Engineer: The site on this archaeal histidine–tRNA ligase mixes greasy side chains with charged ones, across helices, strands and loops. How can a 67-residue minibinder cover the former without burying the latter unpaired?

The target is MSKKFSKEPLRGMKDFYPSDLREYNWVIDTIREVAERYGYEEYKTPQLEHVEIFAAKSSDELVNDQSFIIEKNQGERLILIPELTPSLARMVAKKSQELKKPIRWFSIPTRYRYEIILYQSLLDYRN

The starting binder is MKEVKVTVDSSDEVLDSASLEDLVPDILDAVELSPDDSSFSRLVFFRFEINDDGDIVEYTVTIEFVD

Backbone model:
């Protein structure tokens, strides 16, 4: 059976070729420099989280209909994060005794959202 | 001619407005000097603060290059 695939990135994803990436990085570096001048520090979350951390703060539509979800053996569900706040809350909770307030952090996120629930079915098919 | 639009959204009415009033224009000044390129017509970044009560106050700054 022939294995043929689309040359397009997944819906909600984007390719950055070298010139595109240089321009993107220039803008990102500029934003980073300004934010740091104002006393903010950059943080980064992992790209995958357990779906459950998003259930308490995110809408069911964002999680179930608009997100890329990976289902593992035995029903464990992971999500490519559609927003930063639940992951940030997890990070802060883990180190709550160490962190000085106010916490002034910033992130320039890559968020993963799939606007059509069909992606979850397509992902299961291709795996 | 491309224009630059900035939208600031906050999860809370209380903002550190002095810092935001300075930070956003400085970003705009720096970005306006960049080459026009359709490959990043919309940029989004988040600014987060944890207030004294432990609540996350999220600022979302969206920068759009509009034709």
């Amino acid at each position: 059976m022939s294995k043929k695939f689309s040359k397009e990135p997944l819906r909600g994803m984007k390719d950055f070729y070298p010139s595109d990436l240089r321009e993107y990085n220039w803008v990102i570096d500029t934003i980073r420099e300004v934010a740091e001048r104002y006393g903010y520090e950059e943080y980064k979350t992992p790209q995958l989280e357990h779906v459950e951390i998003f259930a308490a703060k995110s809408s069911d539509e964002l999680v179930n209909d608009q997100s890329f979800i990976i289902e593992k053996n035995q029903g464990e569900r992971l999500i490519l994060i559609p927003e930063l706040t639940p992951s940030l809350a997890r990070m802060v909770a883990k180190k709550s005794q160490e962190l000085k307030k106010p916490i002034r952090w910033f992130s320039i996120p890559t968020r993963y959202r799939y606007e059509i629930i069909l992606y979850q079915s397509l992902l299961d098919y291709r795996n | 001619m491309k224009e630059v639009k900035v939208t600031v959204d906050s999860s809370d009415e209380v903002l550190d407005s002095a810092s935001l009033e300075d930070l956003v224009p400085d970003i705009l000044d720096a970005v306006e000097l960049s080459p026009d390129d359709s490959s990043f017509s919309r940029l989004v970044f988040f600014r987060f603060e944890i207030n004294d009560d432990g609540d996350i106050v999220e600022y979302t700054v969206t920068i759009e290059f509009v034709d």

Analyst: Every structure and binding effect here is computed, with no binder made or tested. The start has no reliable pose, so its contacts are unknown. It is our baseline until a step improves on it.

Engineer: How does the binder fare with I27Y in its helix and E49W in its second strand?

Analyst: It probably underperforms the baseline. The two large aromatics bring no credible pose, so contacts cannot say why.

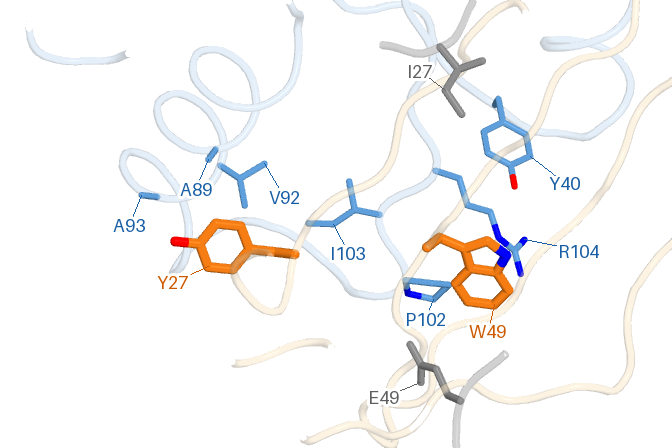
I27Y and E49W near target Tyr40 and Arg104, with the old binder overlaid on the new pose, old side chains gray, new ones orange and target residues blue. Dashes in these pictures mark polar contacts in a single prediction; the text goes by what most predictions agree on, which may be fewer bonds.

Engineer: Do D37R, in a loop, and F48Q, in the second strand, give better affinity?

Analyst: No, poorer predicted affinity. One reverses a charge and the other makes a hydrophobic position polar, but the pose stays unresolved.

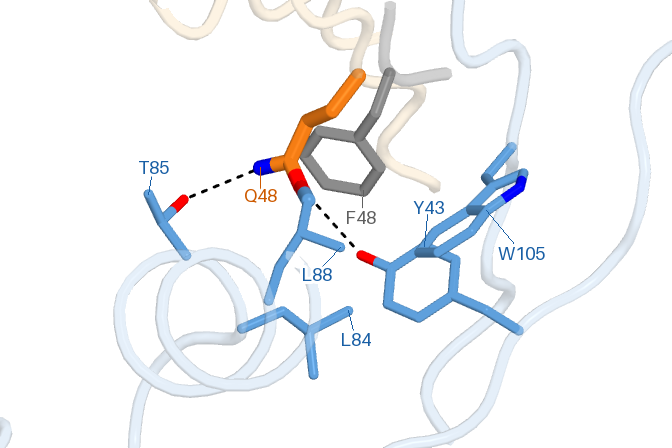
F48Q near target Tyr43, Leu84 and Leu88.

Engineer: Will D37K, with N51D in the second strand, let it engage more strongly?

Analyst: No, about as strongly in the prediction, and still without a dependable placement.

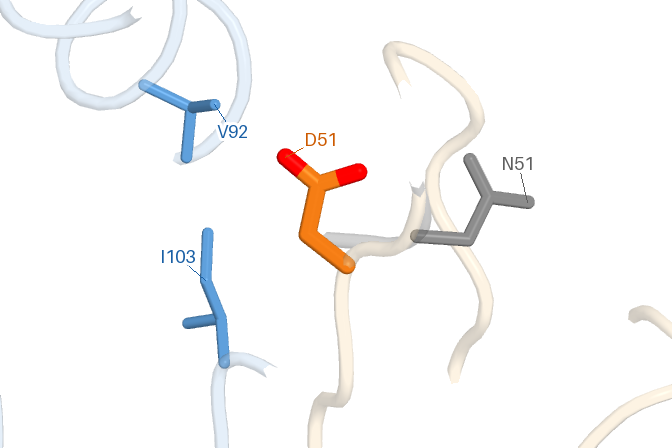
N51D near target Val92 and Ile103, with the old binder overlaid on the new pose.

Engineer: How do L23A in the helix and E58N in the third strand compare?

Analyst: They probably fall below the baseline. Both shorten a side chain, and no trustworthy pose shows what that costs.

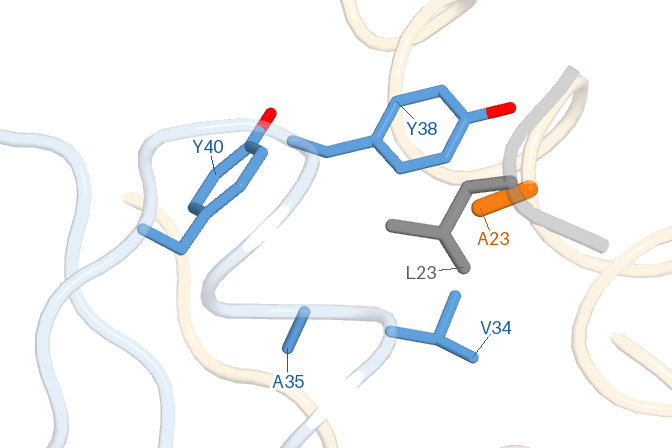
L23A near target Val34, Tyr38 and Tyr40.

Engineer: Do I27H and the second-strand mutation F46V improve affinity?

Analyst: No, computed affinity is poorer. Both give up hydrophobic surface, though the binding mode remains uncertain.

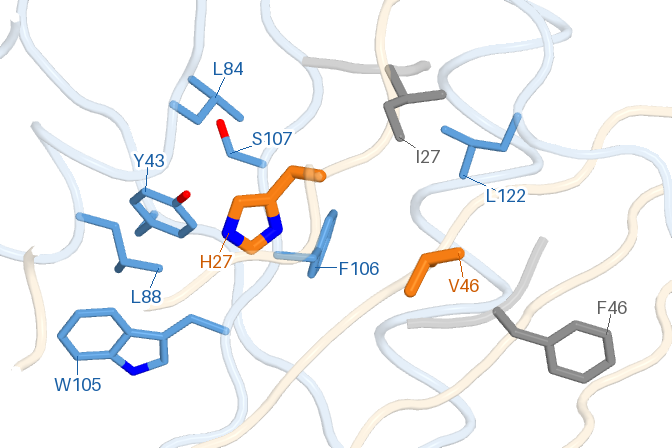
I27H and F46V with target Leu84, Phe106 and Ser107, the old binder overlaid on the new pose.

Engineer: Will F46H and its neighbor R47L strengthen engagement?

Analyst: Yes, predicted binding is stronger, and a credible pose appears. Binder His46 rests against target Leu84 and Pro109, and its backbone hydrogen-bonds to that of Ser107, joining the two proteins strand to strand. Binder Leu47 meets target Tyr40 and Phe106. Leucine plausibly suits that aromatic patch better than a charged arginine, though the credit belongs to the pair. This becomes the baseline.

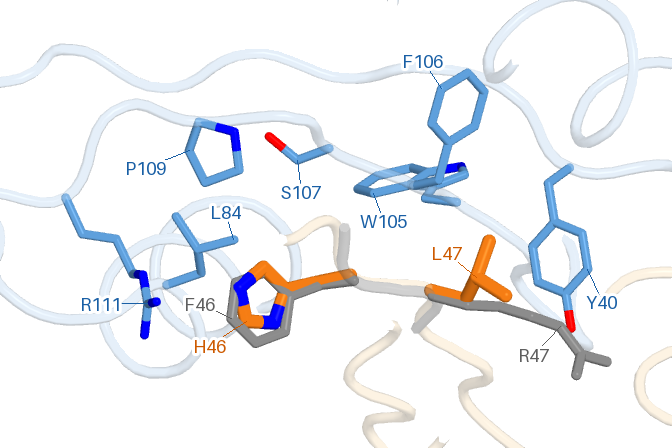
F46H and R47L with target Tyr40, Leu84, Phe106 and Pro109.

Engineer: Next come F48V and I50V. Binder Phe48 touches target Tyr43, Leu84 and Leu88, while Ile50 touches Val92 and Ile103. How does trimming both compare?

Analyst: It probably matches the baseline, which stays. Binder Val48 contacts target Tyr43, Leu88 and Trp105, and Val50 contacts Lys101 and Ile103. Both keep their backbone hydrogen bonds, to target Trp105 and Ile103 respectively, which may explain the tolerance.

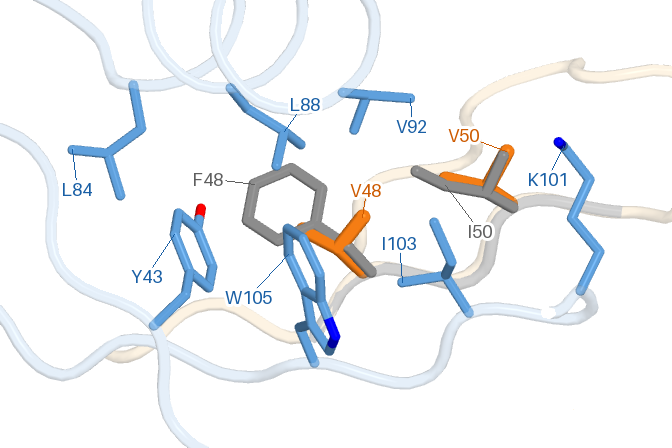
F48V and I50V with target Tyr43, Leu88, Ile103 and Trp105.

Engineer: Binder Ser19, in the helix, grazes target Tyr38 and Arg104, and Glu58 hydrogen-bonds to target Thr85. Do S19E and E58Y give better affinity?

Analyst: No, poorer affinity is expected. Binder Glu19 contacts target Tyr38 and forms a salt bridge with Arg104, while Tyr58 trades the Thr85 bond for packing against Leu88. That lost bond may matter, but neither mutation is isolated.

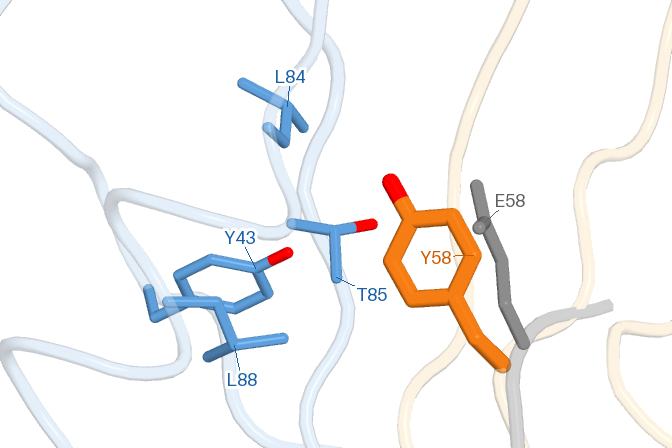
E58Y with target Thr85 and Leu88.

Engineer: Binder Asp26, in the helix, pairs with target Arg37 and hydrogen-bonds to Tyr38. Phe48 lies against target Tyr43, Leu84 and Leu88. Will D26Y and F48W make it engage more strongly?

Analyst: No, far less strongly by prediction, and the pose is no longer reliable. Tyrosine cannot supply aspartate's charge, and tryptophan may be too bulky for its slot. Either could be responsible.

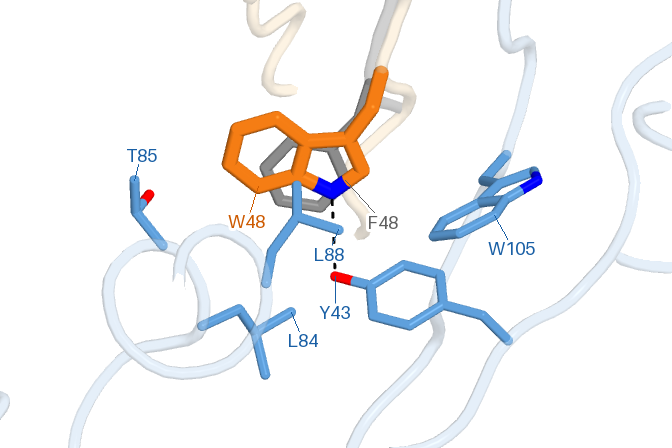
F48W with target Tyr43, Leu84, Leu88 and Trp105.

Engineer: Binder Asp22, also helical, leans on target Tyr38 and makes a backbone hydrogen bond with it. How does D22Y fare alongside F48M, which replaces that same phenylalanine?

Analyst: It probably equals the baseline. Binder Tyr22 keeps both interactions, and Met48 settles against target Leu88, Ile103 and Trp105 with its strand pairing intact. Position 48 seems to accept several hydrophobic shapes of modest size.

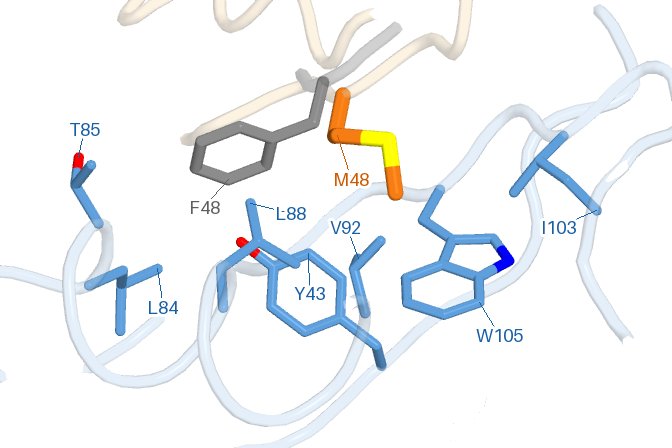
F48M with target Leu88, Ile103 and Trp105.

Engineer: Binder Ser38, in the loop, has a backbone hydrogen bond with target Glu23. Binder Glu49 hydrogen-bonds to target Tyr40 and pairs with Arg104. Do S38A and E49Q improve affinity?

Analyst: No, modelled affinity is about equal. Binder Ala38 only brushes target Glu23, and Gln49 keeps the Tyr40 bond but loses the salt bridge. Binder Asp16 now pairs with target Arg104, perhaps compensating.

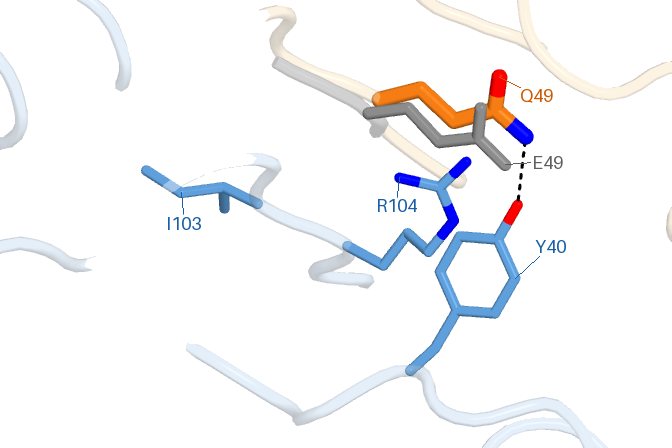
E49Q with target Tyr40 and Arg104.

Engineer: Binder Ile27 contacts target Val34, while Val44, in the second strand, skims Ile108, Pro109 and Arg111. Will I27L and V44T strengthen engagement?

Analyst: Yes, predicted binding is far stronger, and both are carried forward. Binder Leu27 reaches target Ile31 as well as Val34, and binder Leu23 now meets Val34 too. Thr44 remains marginal to the interface. Leucine generally favors helices and threonine suits strands, so a snugger helix fit is plausible. Still, the mutations come together, and the Ile31 contact also appears in earlier variants that bring no gain.

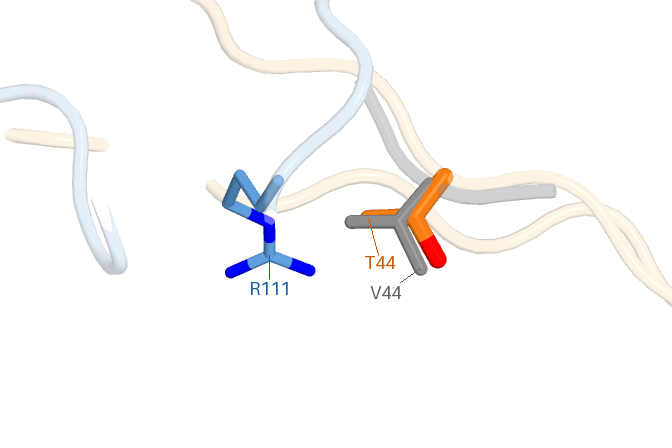
V44T beside target Arg111.

Engineer: Binder Asn51 hardly reaches target Lys101 and Pro102, and Ile56, in the third strand, touches Thr85 and Ala89. How do N51D and I56M compare?

Analyst: They probably match the new baseline. Binder Asp51 stays peripheral, and Met56 lies on target Thr85 and Leu88, apparently swapping one hydrophobic contact for another.

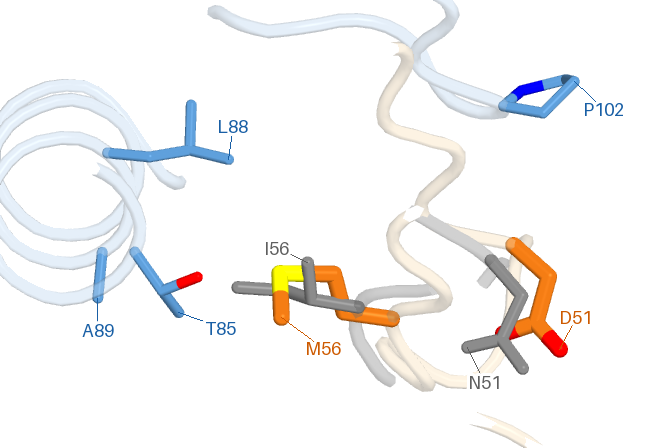
I56M and N51D with target Thr85, Leu88, Ala89 and Pro102.

Engineer: Binder Ala30, in the helix, sits at the edge of target Trp26, Thr30 and Val34. Ser39, in the loop, hydrogen-bonds to target Asp20 and Glu23. Do A30R and S39H give better affinity?

Analyst: No, about equal predicted affinity. Binder Arg30 contacts target Thr30 and Val34 and pairs with Glu33, but approaches the positive Arg37. His39 keeps the bond to target Asp20 and only the backbone bond with Glu23. Gains and losses may cancel.

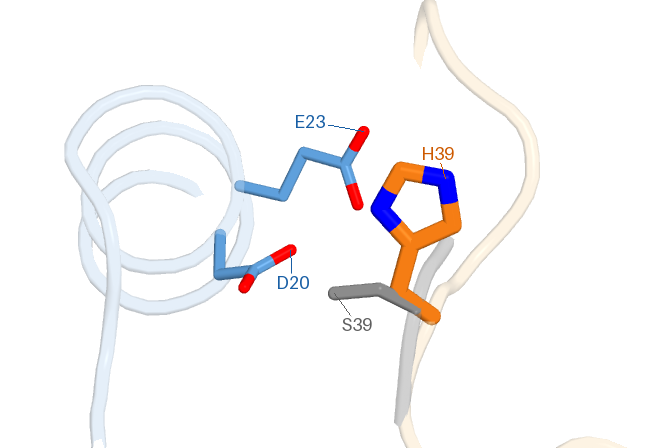
S39H with target Asp20 and Glu23.

Engineer: Binder His46 touches target Leu84 and Pro109, and Glu49 bonds with Tyr40 and Arg104. Will H46F and E49K make it engage more strongly?

Analyst: No, about as strongly in the model. The restored Phe46 keeps histidine's contacts and adds target Arg111, while Lys49 rests on Tyr40 and, despite the like charge, Arg104. This suggests that neither the histidine nor the salt bridge is essential, and points tentatively to Leu47 for the earlier gain.

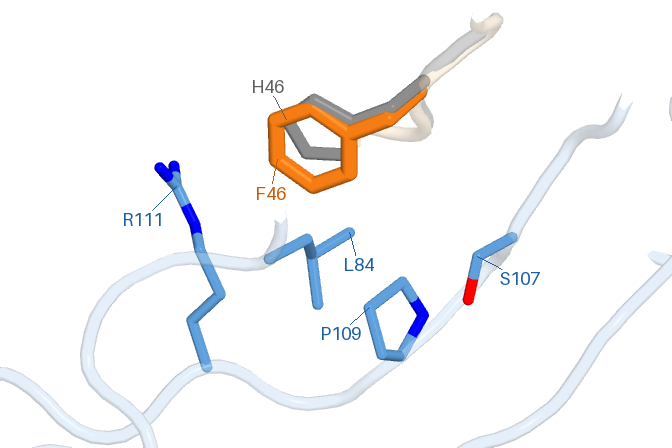
H46F with target Leu84, Pro109 and Arg111.

Engineer: Binder Asp22 sits on target Tyr38, and Phe45, in the second strand, on Ile31 and Ile108. How do D22I and F45Y fare?

Analyst: They probably fall far below the baseline. Both positions keep their partners, so the contacts don't explain it. Tyrosine may push a hydroxyl into a greasy patch, or the β-branched isoleucine may disturb the helix.

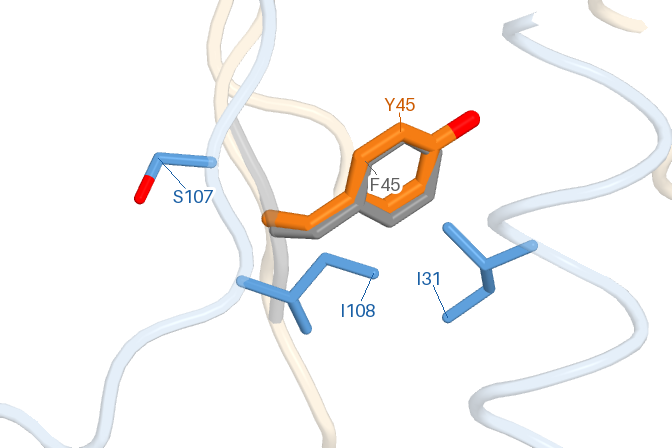
F45Y with target Ile31 and Ile108.

Engineer: Binder Glu49 meets target Tyr40 and Arg104. Ile50 contacts target Leu88 and Ile103, pairing backbones with the latter. Do E49Y and I50P improve affinity?

Analyst: No, predicted affinity is far poorer, and no dependable pose survives. Proline lacks a backbone NH and distorts strands, so it likely breaks the pairing. Tyrosine's bulk could also contribute.

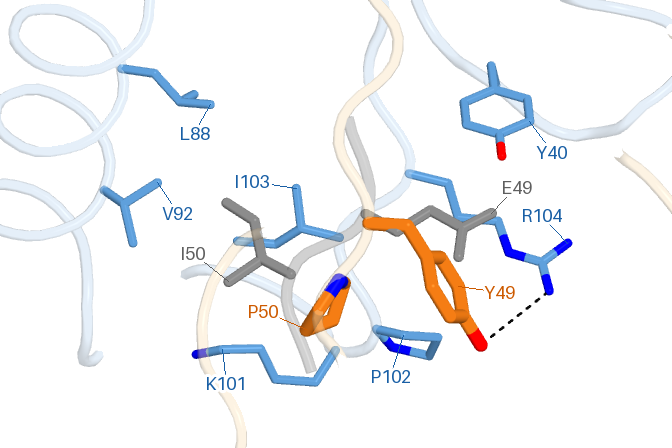
E49Y and I50P with target Tyr40, Ile103 and Arg104.

Engineer: Binder Val31, in the helix, just grazes target Trp26 and Thr30, and Asp37 lies near the like-charged target Glu23. Will V31L and D37M strengthen engagement?

Analyst: Yes, stronger binding is predicted, making this the baseline. Binder Leu31 reaches target Thr30, and Met37 rests on Glu23 and Trp26. Binder Ser38 and Phe40 also gain hydrogen bonds with Glu23. Removing the repulsion may let the loop settle, though leucine's added reach could help too.

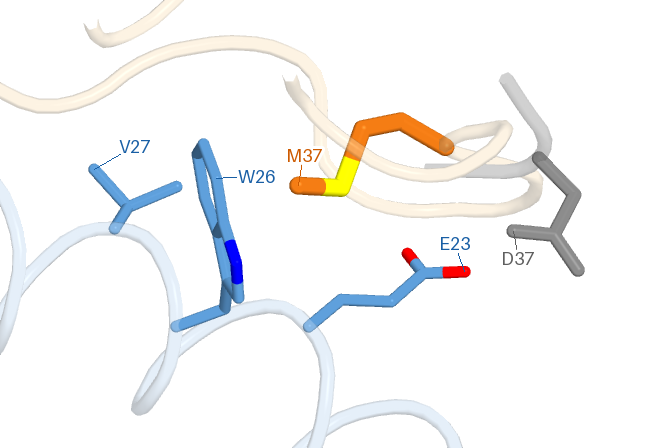
D37M with target Glu23, Trp26 and Val27.

Engineer: Binder Ala30 has only glancing contact with target Trp26, Thr30 and Val34, and Leu43, in the second strand, touches Tyr24 and Ile108. How do A30D and L43V compare?

Analyst: They probably match the baseline, so neither is kept. Binder Asp30 forms a salt bridge with target Arg37, and Val43 keeps Tyr24 while exchanging Ile108 for Val27. As with arginine at position 30, an added salt bridge comes with no net gain.

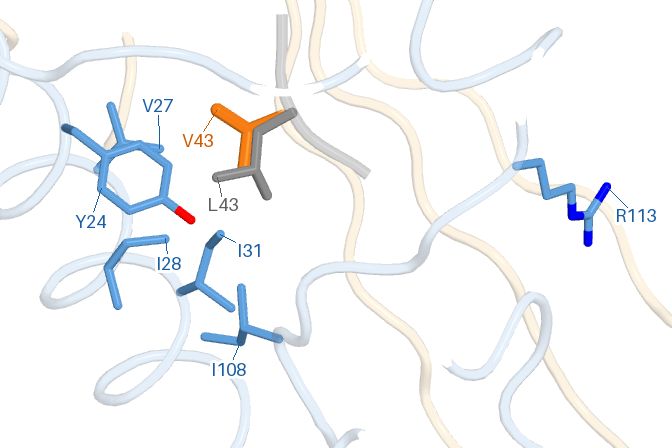
L43V with target Tyr24, Val27 and Ile108.

Engineer: Which design comes out best overall?

Analyst: The one carrying I27L, V31L, D37M, V44T, F46H and R47L. It has a confidently modelled interface and is predicted to bind far better than the start.

Its sequence is MKEVKVTVDSSDEVLDSASLEDLVPDLLDALELSPDMSSFSRLTFHLFEINDDGDIVEYTVTIEFVD

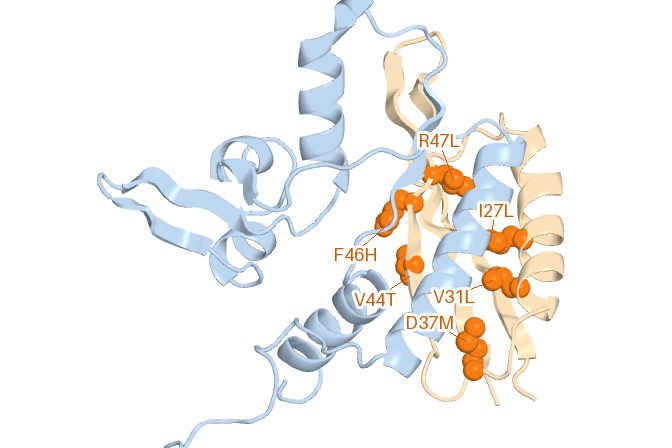
The final complex, with the target pale blue, the binder pale orange and side chains that differ from the start as orange spheres.

Engineer: So what does this target want from a binder?

Analyst: The predictions favor a strand whose backbone at positions 46, 48 and 50 pairs with target Ser107, Trp105 and Ile103. Its side chains should be largely hydrophobic: phenylalanine at 45, histidine or phenylalanine at 46, leucine at 47, and nonpolar residues no larger than phenylalanine at 48 and 50.

They also favor binder leucines at 23, 27 and 31 along the target helix bearing Thr30, Ile31 and Val34. Near target Glu23, the preferred loop has an uncharged methionine at 37 and hydrogen-bonding serines at 38 and 39. Binder Asp26 and Glu58 are worth keeping for their bonds to target Tyr38 and Thr85.

The things to avoid are proline in the pairing strand, tryptophan at 48, tyrosine at 45 and an acid facing target Glu23, though each warning rests on paired mutations. Extra salt bridges at the rim bring no predicted benefit in these steps.